Q: How can a nanobody grip a largely helical site where greasy side chains mingle with amides and charges that need water or a polar partner? The target is a PsiF repeat-containing protein from Acinetobacter.

Target: MKNMMLKTAGAFLVAALASQTYAADLSKSTNIRGDLEKNCQTSFTNAKVLSTSEASKFCKCTIDSQAKMTNADEWEIQSAINAKKDPRTVGVVKRTEQYMNTCAGADLIKKVQTAAQSAQAKKK

Starting binder: QVQLVETGGGLVQTGGSLRLSCKASGRTFGIYTMGWFRQAPGKERDFVAKITTYDDSTTYADSVKGRFTISRDNASNMVYLLMNNLKPEDTAVYYCAAARIIFELSPDGLGPYYWGQGTQVTVSS

This is the structural model for those sequences.
Amino acid sequence: MKNMMLKTAGAFLVAALASQTYAADLSKSTNIRGDLEKNCQTSFTNAKVLSTSEASKFCKCTIDSQAKMTNADEWEIQSAINAKKDPRTVGVVKRTEQYMNTCAGADLIKKVQTAAQSAQAKKK
Amino acid sequence: QVQLVETGGGLVQTGGSLRLSCKASGRTFGIYTMGWFRQAPGKERDFVAKITTYDDSTTYADSVKGRFTISRDNASNMVYLLMNNLKPEDTAVYYCAAARIIFELSPDGLGPYYWGQGTQVTVSS
Repeated sequence: MKNMMLKTAGAFLVAALASQTYAADLSKSTNIRGDLEKNCQTSFTNAKVLSTSEASKFCKCTIDSQAKMTNADEWEIQSAINAKKDPRTVGVVKRTEQYMNTCAGADLIKKVQTAAQSAQAKKK
Repeated sequence: QVQLVETGGGLVQTGGSLRLSCKASGRTFGIYTMGWFRQAPGKERDFVAKITTYDDSTTYADSVKGRFTISRDNASNMVYLLMNNLKPEDTAVYYCAAARIIFELSPDGLGPYYWGQGTQVTVSS
């Protein structure tokens, strides 16, 4: 968490550089899943929003849920999108939300949501 | 996997215009939102604009409303950012981002999003 009074060049520069230096380039990855998890974890820990263990758990659950999607699940989502319907209403999305609640737990999900709201307020 | 490649950055004078493009390639099924973030030197990554894939509804940061326009070509998996009336404060690396269905691009950039490598925009006085 940074505020305007704590924007010293040294400390702010280090945090900003850490944020800038880890953008996913999955086209050259030899471990796609690992890089997706690392990208996710790094964003939360560099922003100092989650501890390392919290970021690992949340990001693992998120990437696991994406990895479990079948071709049929993706077709269902894309069909809704192509039909101009809100895809959040399809069954696979609801199943994924239930998985996230079980895997990461409601408290961790709420903590992530709260952190996102706080960061938004600071940006204006 | 989804790969995002930004193009169209460059040097432009104050008051000028620039159009950024983002090509999404690879497995794009299930992408719910796409958008743009920017990071100025010494600053945190900042939200610019996002667009949903199914109805083209848009959201803009207050600092760019009325000047920037995001649009999407669903057939080509392209997202565009038309930037008009550019100011020196718009100088930044601009990043394209994409979120799958359960995640919407949040303005703080937190989450398991796909990110491009960025394109530099420099606005001179």

A: It must cover nonpolar surface without stranding polar groups. All structures and outcomes here are predicted, and none is measured. Numbering is sequential along each chain, not an antibody scheme, and residues are the binder's unless marked as the target's.

Q: How does I101V/Y113G affect the bound state?

A: It is predicted to be destabilised. In CDR3, I101 lies against target I77, P87, R88 and V93, while Y113 has no steady partner. Valine may underfill that patch and glycine may loosen the loop, but no reliable pose confirms either.

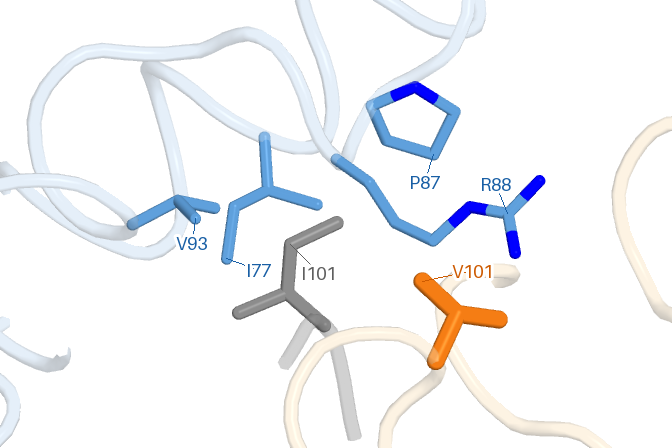
I101V beside target I77, P87, R88 and V93, with the old side chain gray, the new orange and target residues blue. Throughout, dashed lines are the polar contacts of just the one model drawn; a bond that most other predictions lack is treated as absent in the text.

Q: Does F103A/P112Y make a better or worse binder?

A: A far worse one, by prediction. In CDR3, F103 meets target T62 and P112 meets target C40. The variant's placement is uncertain; losing phenylalanine's bulk or proline's rigidity could be responsible.

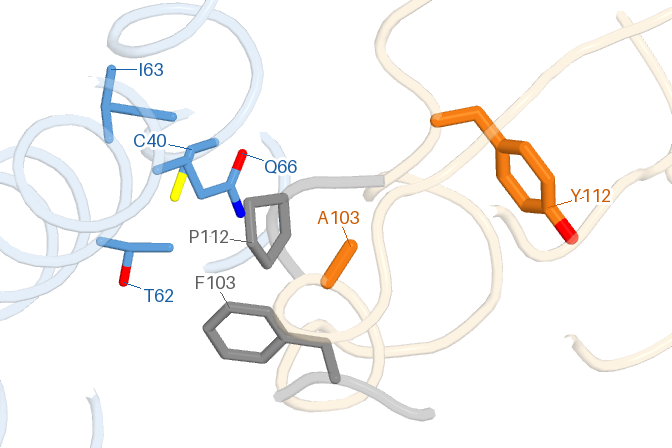
F103A/P112Y with target C40, T62, I63 and Q66.

Q: Predict the effect of G30F/I102V on complex formation.

A: It is predicted to be disfavoured. G30 in CDR1 grazes target I77 and Q78, and I102 in CDR3 rests on target T96. No dependable pose emerges, so crowding by phenylalanine and lost reach with valine remain guesses.

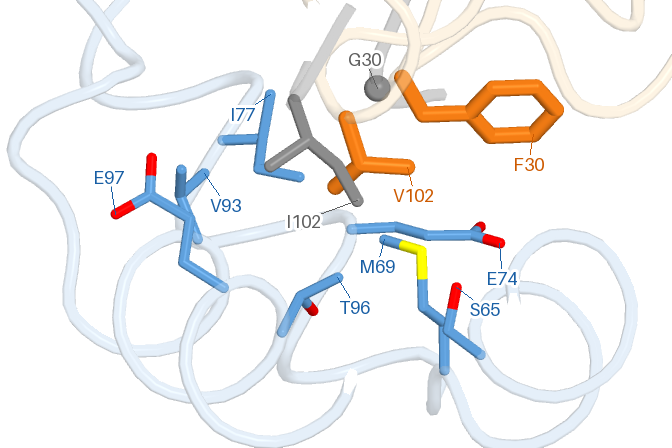
G30F/I102V with target residues including E74, I77 and T96.

Q: With G30F/Y32A, would binding get stronger?

A: No, it is expected to weaken greatly. Besides enlarging G30, this removes the CDR1 ring lying on target P87. That ring may matter, though the new arrangement is unresolved.

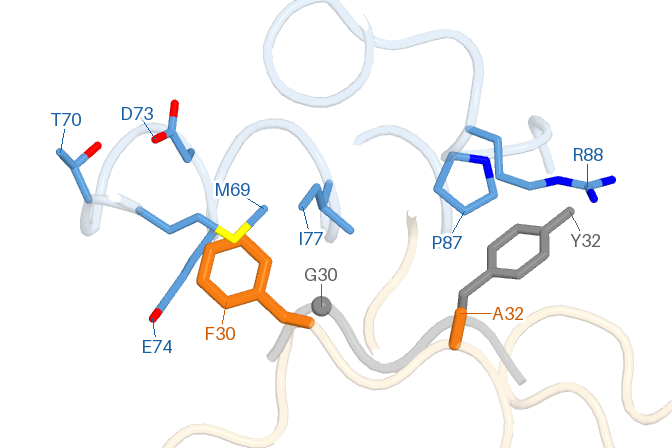
G30F/Y32A with target residues including I77, P87 and R88.

Q: Would Y54N/Y114V bind differently from the best design so far?

A: Yes, much more weakly, as modelled. Y54 in CDR2 covers target I81, K85, D86 and P87. Y114 in CDR3 touches target L26 and hydrogen-bonds to target Q66. Smaller side chains probably cannot span these surfaces, though their contacts are uncertain.

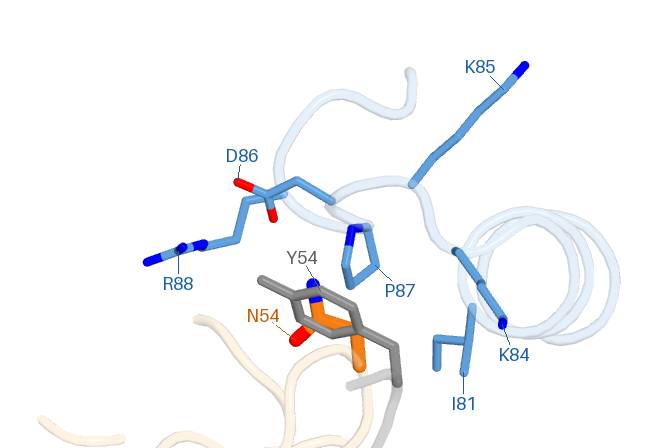
Y54N with target I81 and K84 through R88.

Q: Does F29Y/P107S gain or lose affinity?

A: It gains predicted affinity and becomes the best design so far. The pose shifts, and the CDR1 ring at 29 trades target E74 for W75 while keeping target Q78. In CDR3, P107 leans on target Q120, whereas S107 only brushes target A116. Aromatic packing or a freer loop could explain the gain.

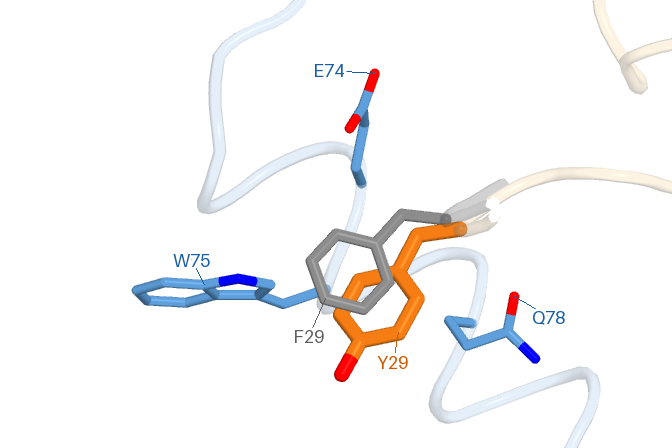
F29Y with target E74, W75 and Q78.

Q: What does adding Y29L/R100P do to the bound state?

A: It is predicted to be severely destabilised, with no trustworthy pose. This removes the ring against target W75 and Q78 and the CDR3 arginine against target Q66. Proline might also distort the loop's backbone.

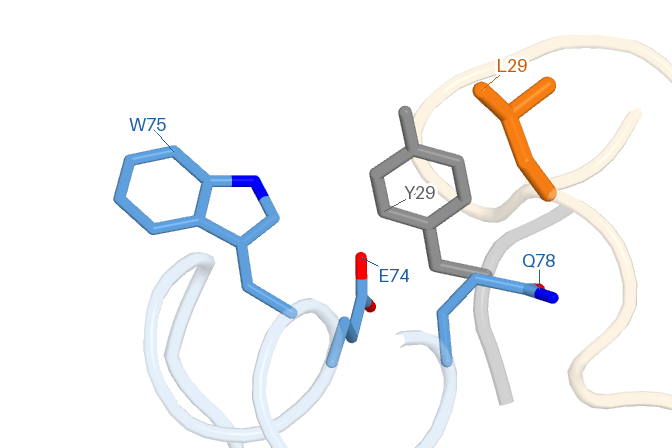
Y29L with target E74, W75 and Q78.

Q: Is the binder better or worse with Y54V/L105E?

A: Far worse, as computed, and it cannot be placed reliably. Valine probably covers less of target I81 and K85 through P87 than tyrosine does. L105 in CDR3 has no steady contact, but glutamate there adds a charge that could be costly to bury.

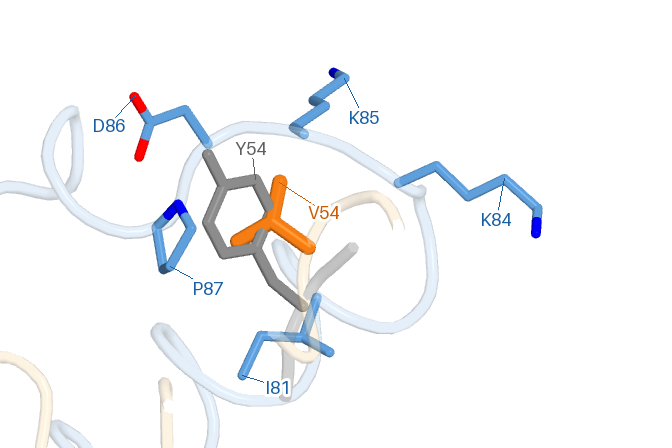
Y54V with target I81 and K84 through P87.

Q: What is the outlook for complex formation with I101L/Y113K?

A: It is predicted to be strongly favoured, and both substitutions carry forward alongside F29Y/P107S. L101 keeps target I77 and P87 but gives up R88 and V93. Where Y113 lacks a steady partner, K113 makes a backbone hydrogen bond to target N39. Elsewhere, L105 gains target T96 and S106 gains target F58. CDR3 may seat better overall, though neither substitution can be credited alone.

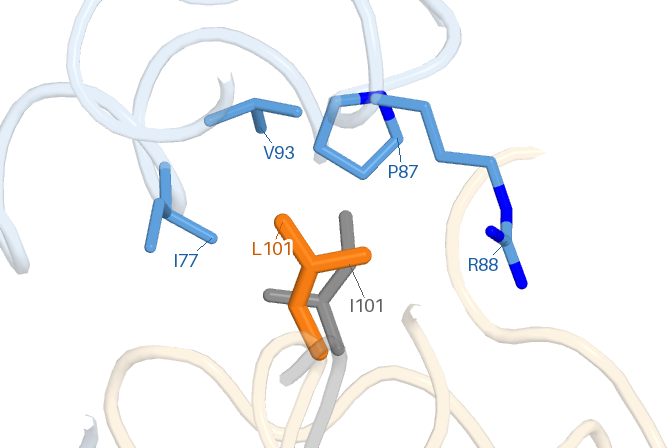
I101L with target I77, P87, R88 and V93.

Q: If that binder carried T59Q/F103S, would binding strengthen?

A: No, predicted binding weakens sharply. Position 59 in CDR2 skims target Q120 either way. F103 now nestles against target L36, I63 and Q66, whereas serine only grazes the last. The pose shifts, and R100 and I102 lose target Q66. Lost hydrophobic packing at 103 seems the likelier cause.

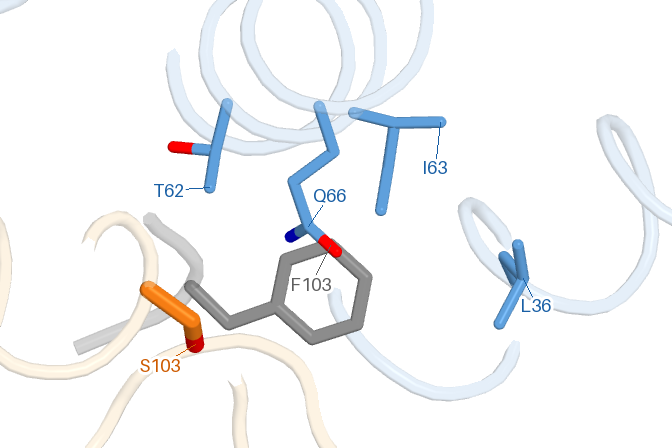
F103S with target L36, T62, I63 and Q66.

Q: Would Y29F/Y32A bind any differently?

A: Yes, more weakly, by prediction. F29 keeps target W75 and Q78, but A32 loses tyrosine's packing on target P87 and hydrogen bond to target R88. That suggests position 32 is responsible, even though Y54 picks up a hydrogen bond to the same arginine.

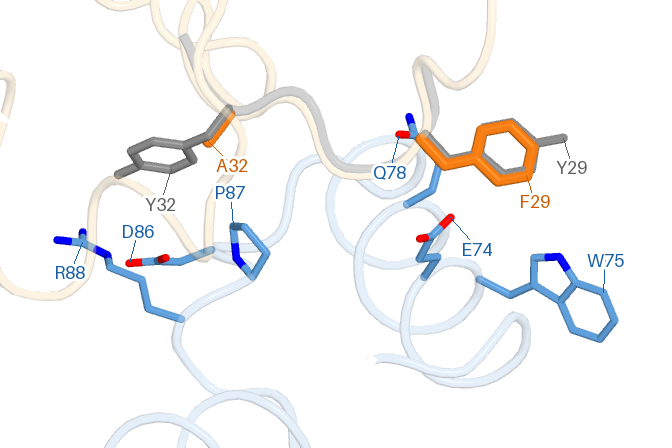
Y29F/Y32A with target residues including W75, Q78, P87 and R88.

Q: Tell me whether Y54D/L110I gains or loses affinity.

A: Predicted affinity falls steeply, and no clear pose remains. Aspartate replaces the ring beside target D86 and might repel that residue. In CDR3, L110 fits against target F44 and A116, where isoleucine's earlier branching may fit less well.

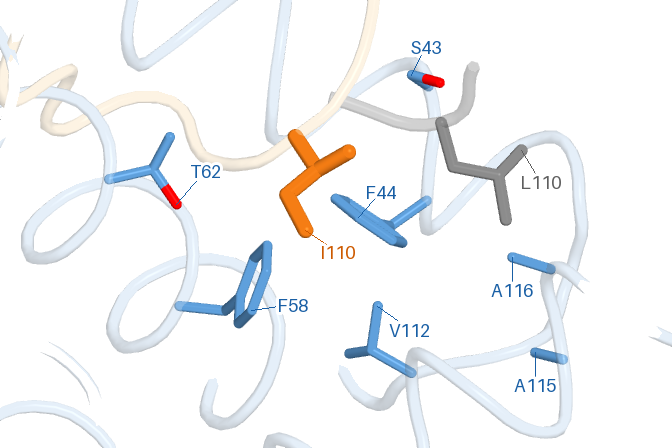
L110I, with the variant laid onto the earlier design's pose, near target F44, F58 and A116.

Q: How would you characterise the bound state with Y29T/Y114I?

A: Greatly destabilised, as modelled. T29 keeps target Q78 and hydrogen-bonds to target E74, but loses target W75. Y114 lies on target L26 and L36, whereas I114 finds no lasting partner. The new hydrogen bond apparently cannot offset the lost aromatic surface.

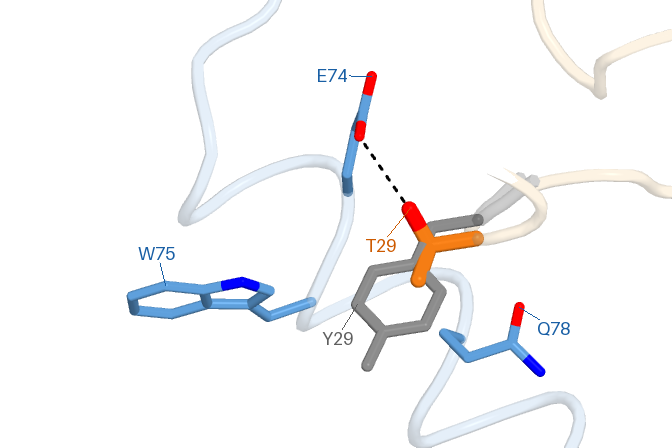
Y29T with target E74, W75 and Q78.

Q: Does I31L/F103L give a better or worse binder?

A: A much worse one is predicted, with uncertain placement. I31 in CDR1 only brushes target Q78 and I81, while F103 engages target L36, I63 and Q66. As with alanine and serine, the missing ring is suspect, so greasiness alone may not suffice.

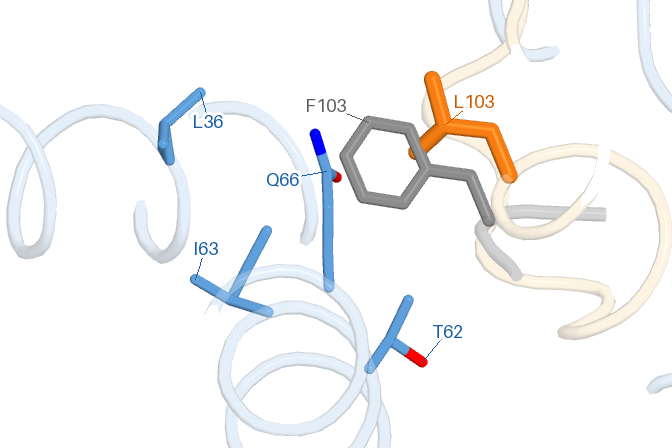
F103L with target L36, T62, I63 and Q66.

Q: Predict how T53I/I102Y affects complex formation.

A: It is predicted to be strongly disfavoured. In CDR2, I53 turns a glancing contact with target I81 into packing. However, I102 sits among target S65, Q66, M69 and T96, while Y102 merely grazes target E97. The pose shifts and Y32 loses its hydrogen bond to target R88. Tyrosine may be too bulky here.

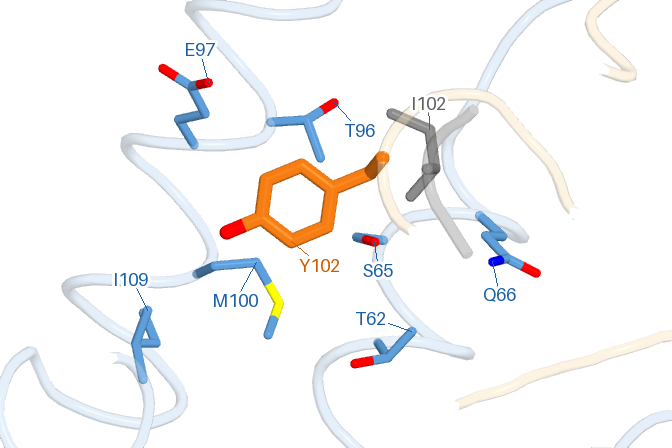
I102Y with target residues including S65, Q66, T96 and E97.

Q: Would Y29F/L105I strengthen binding?

A: No, it is expected to weaken greatly. Y29 contacts target W75 and Q78, and L105 contacts target V93 and T96. With no credible new pose, the contacts do not explain why such conservative substitutions cost so much.

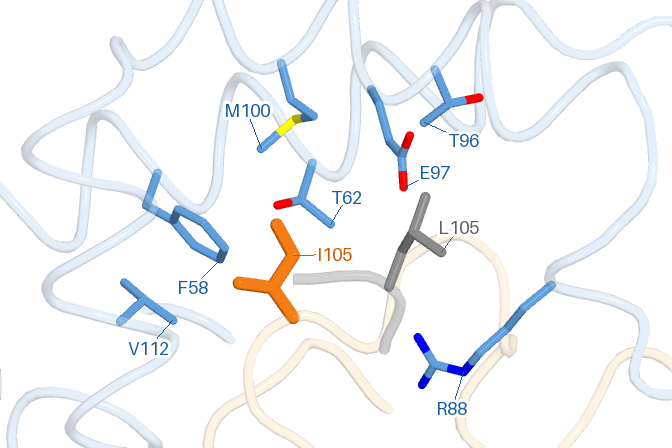
L105I, with the variant laid onto the earlier design's pose, near target F58, R88 and T96.

Q: Would G30S/L105I bind differently from the best design so far?

A: Yes, far more weakly, as computed. S30 keeps glycine's backbone hydrogen bond to target Q78 and adds packing on target E74 and I77. In a shifted pose, residue 105 leaves target V93 and T96 for target L36, C40, T62, I63 and Q66, while R100 and I102 lose that glutamine. The new contacts may come at the expense of a better overall fit.

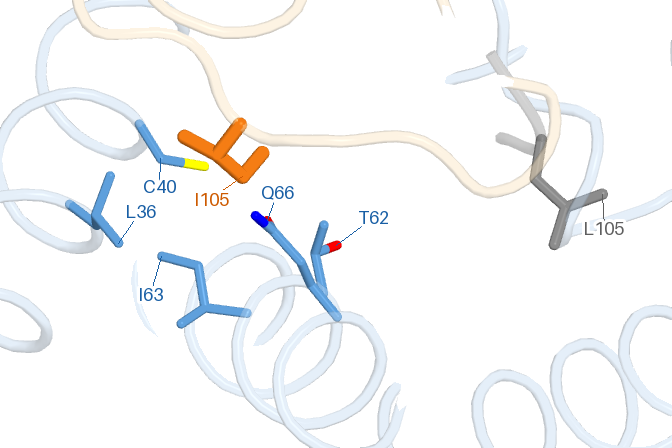
L105I, with the old binder laid onto the new pose, near target L36, C40, T62, I63 and Q66.

Q: Which design is best overall?

A: F29Y/I101L/P107S/Y113K, predicted to bind far better than the start, with moderate confidence in its interface.

Final binder: QVQLVETGGGLVQTGGSLRLSCKASGRTYGIYTMGWFRQAPGKERDFVAKITTYDDSTTYADSVKGRFTISRDNASNMVYLLMNNLKPEDTAVYYCAAARLIFELSSDGLGPKYWGQGTQVTVSS

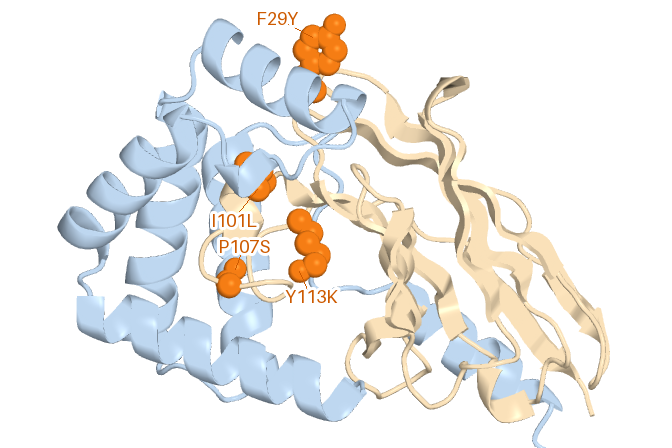
The whole final complex, with the target pale blue, the binder pale orange and side chains differing from the start as orange spheres.

Q: What does this target want from a binder?

A: The predictions favour a closely fitted, largely hydrophobic CDR3. That means leucine at 101 against target I77 and P87, isoleucine at 102 by target M69 and T96, and phenylalanine at 103 against target L36 and I63. L105 covers target V93 and T96, L110 target F44, P112 target C40, and Y114 target L26 and L36.

Around this, they favour tyrosines: Y29 on target W75 and Q78, Y32 on target P87 and R88, and Y54 across target I81 and the adjoining loop. Polar contacts include K113's backbone hydrogen bond to target N39 and salt bridges from R27 to target E74 and E44 to target K48.

They argue against shrinking those aromatic rings, enlarging G30, resizing I102 or putting isoleucine at 105. Since the substitutions come in pairs, each single-position preference remains an inference.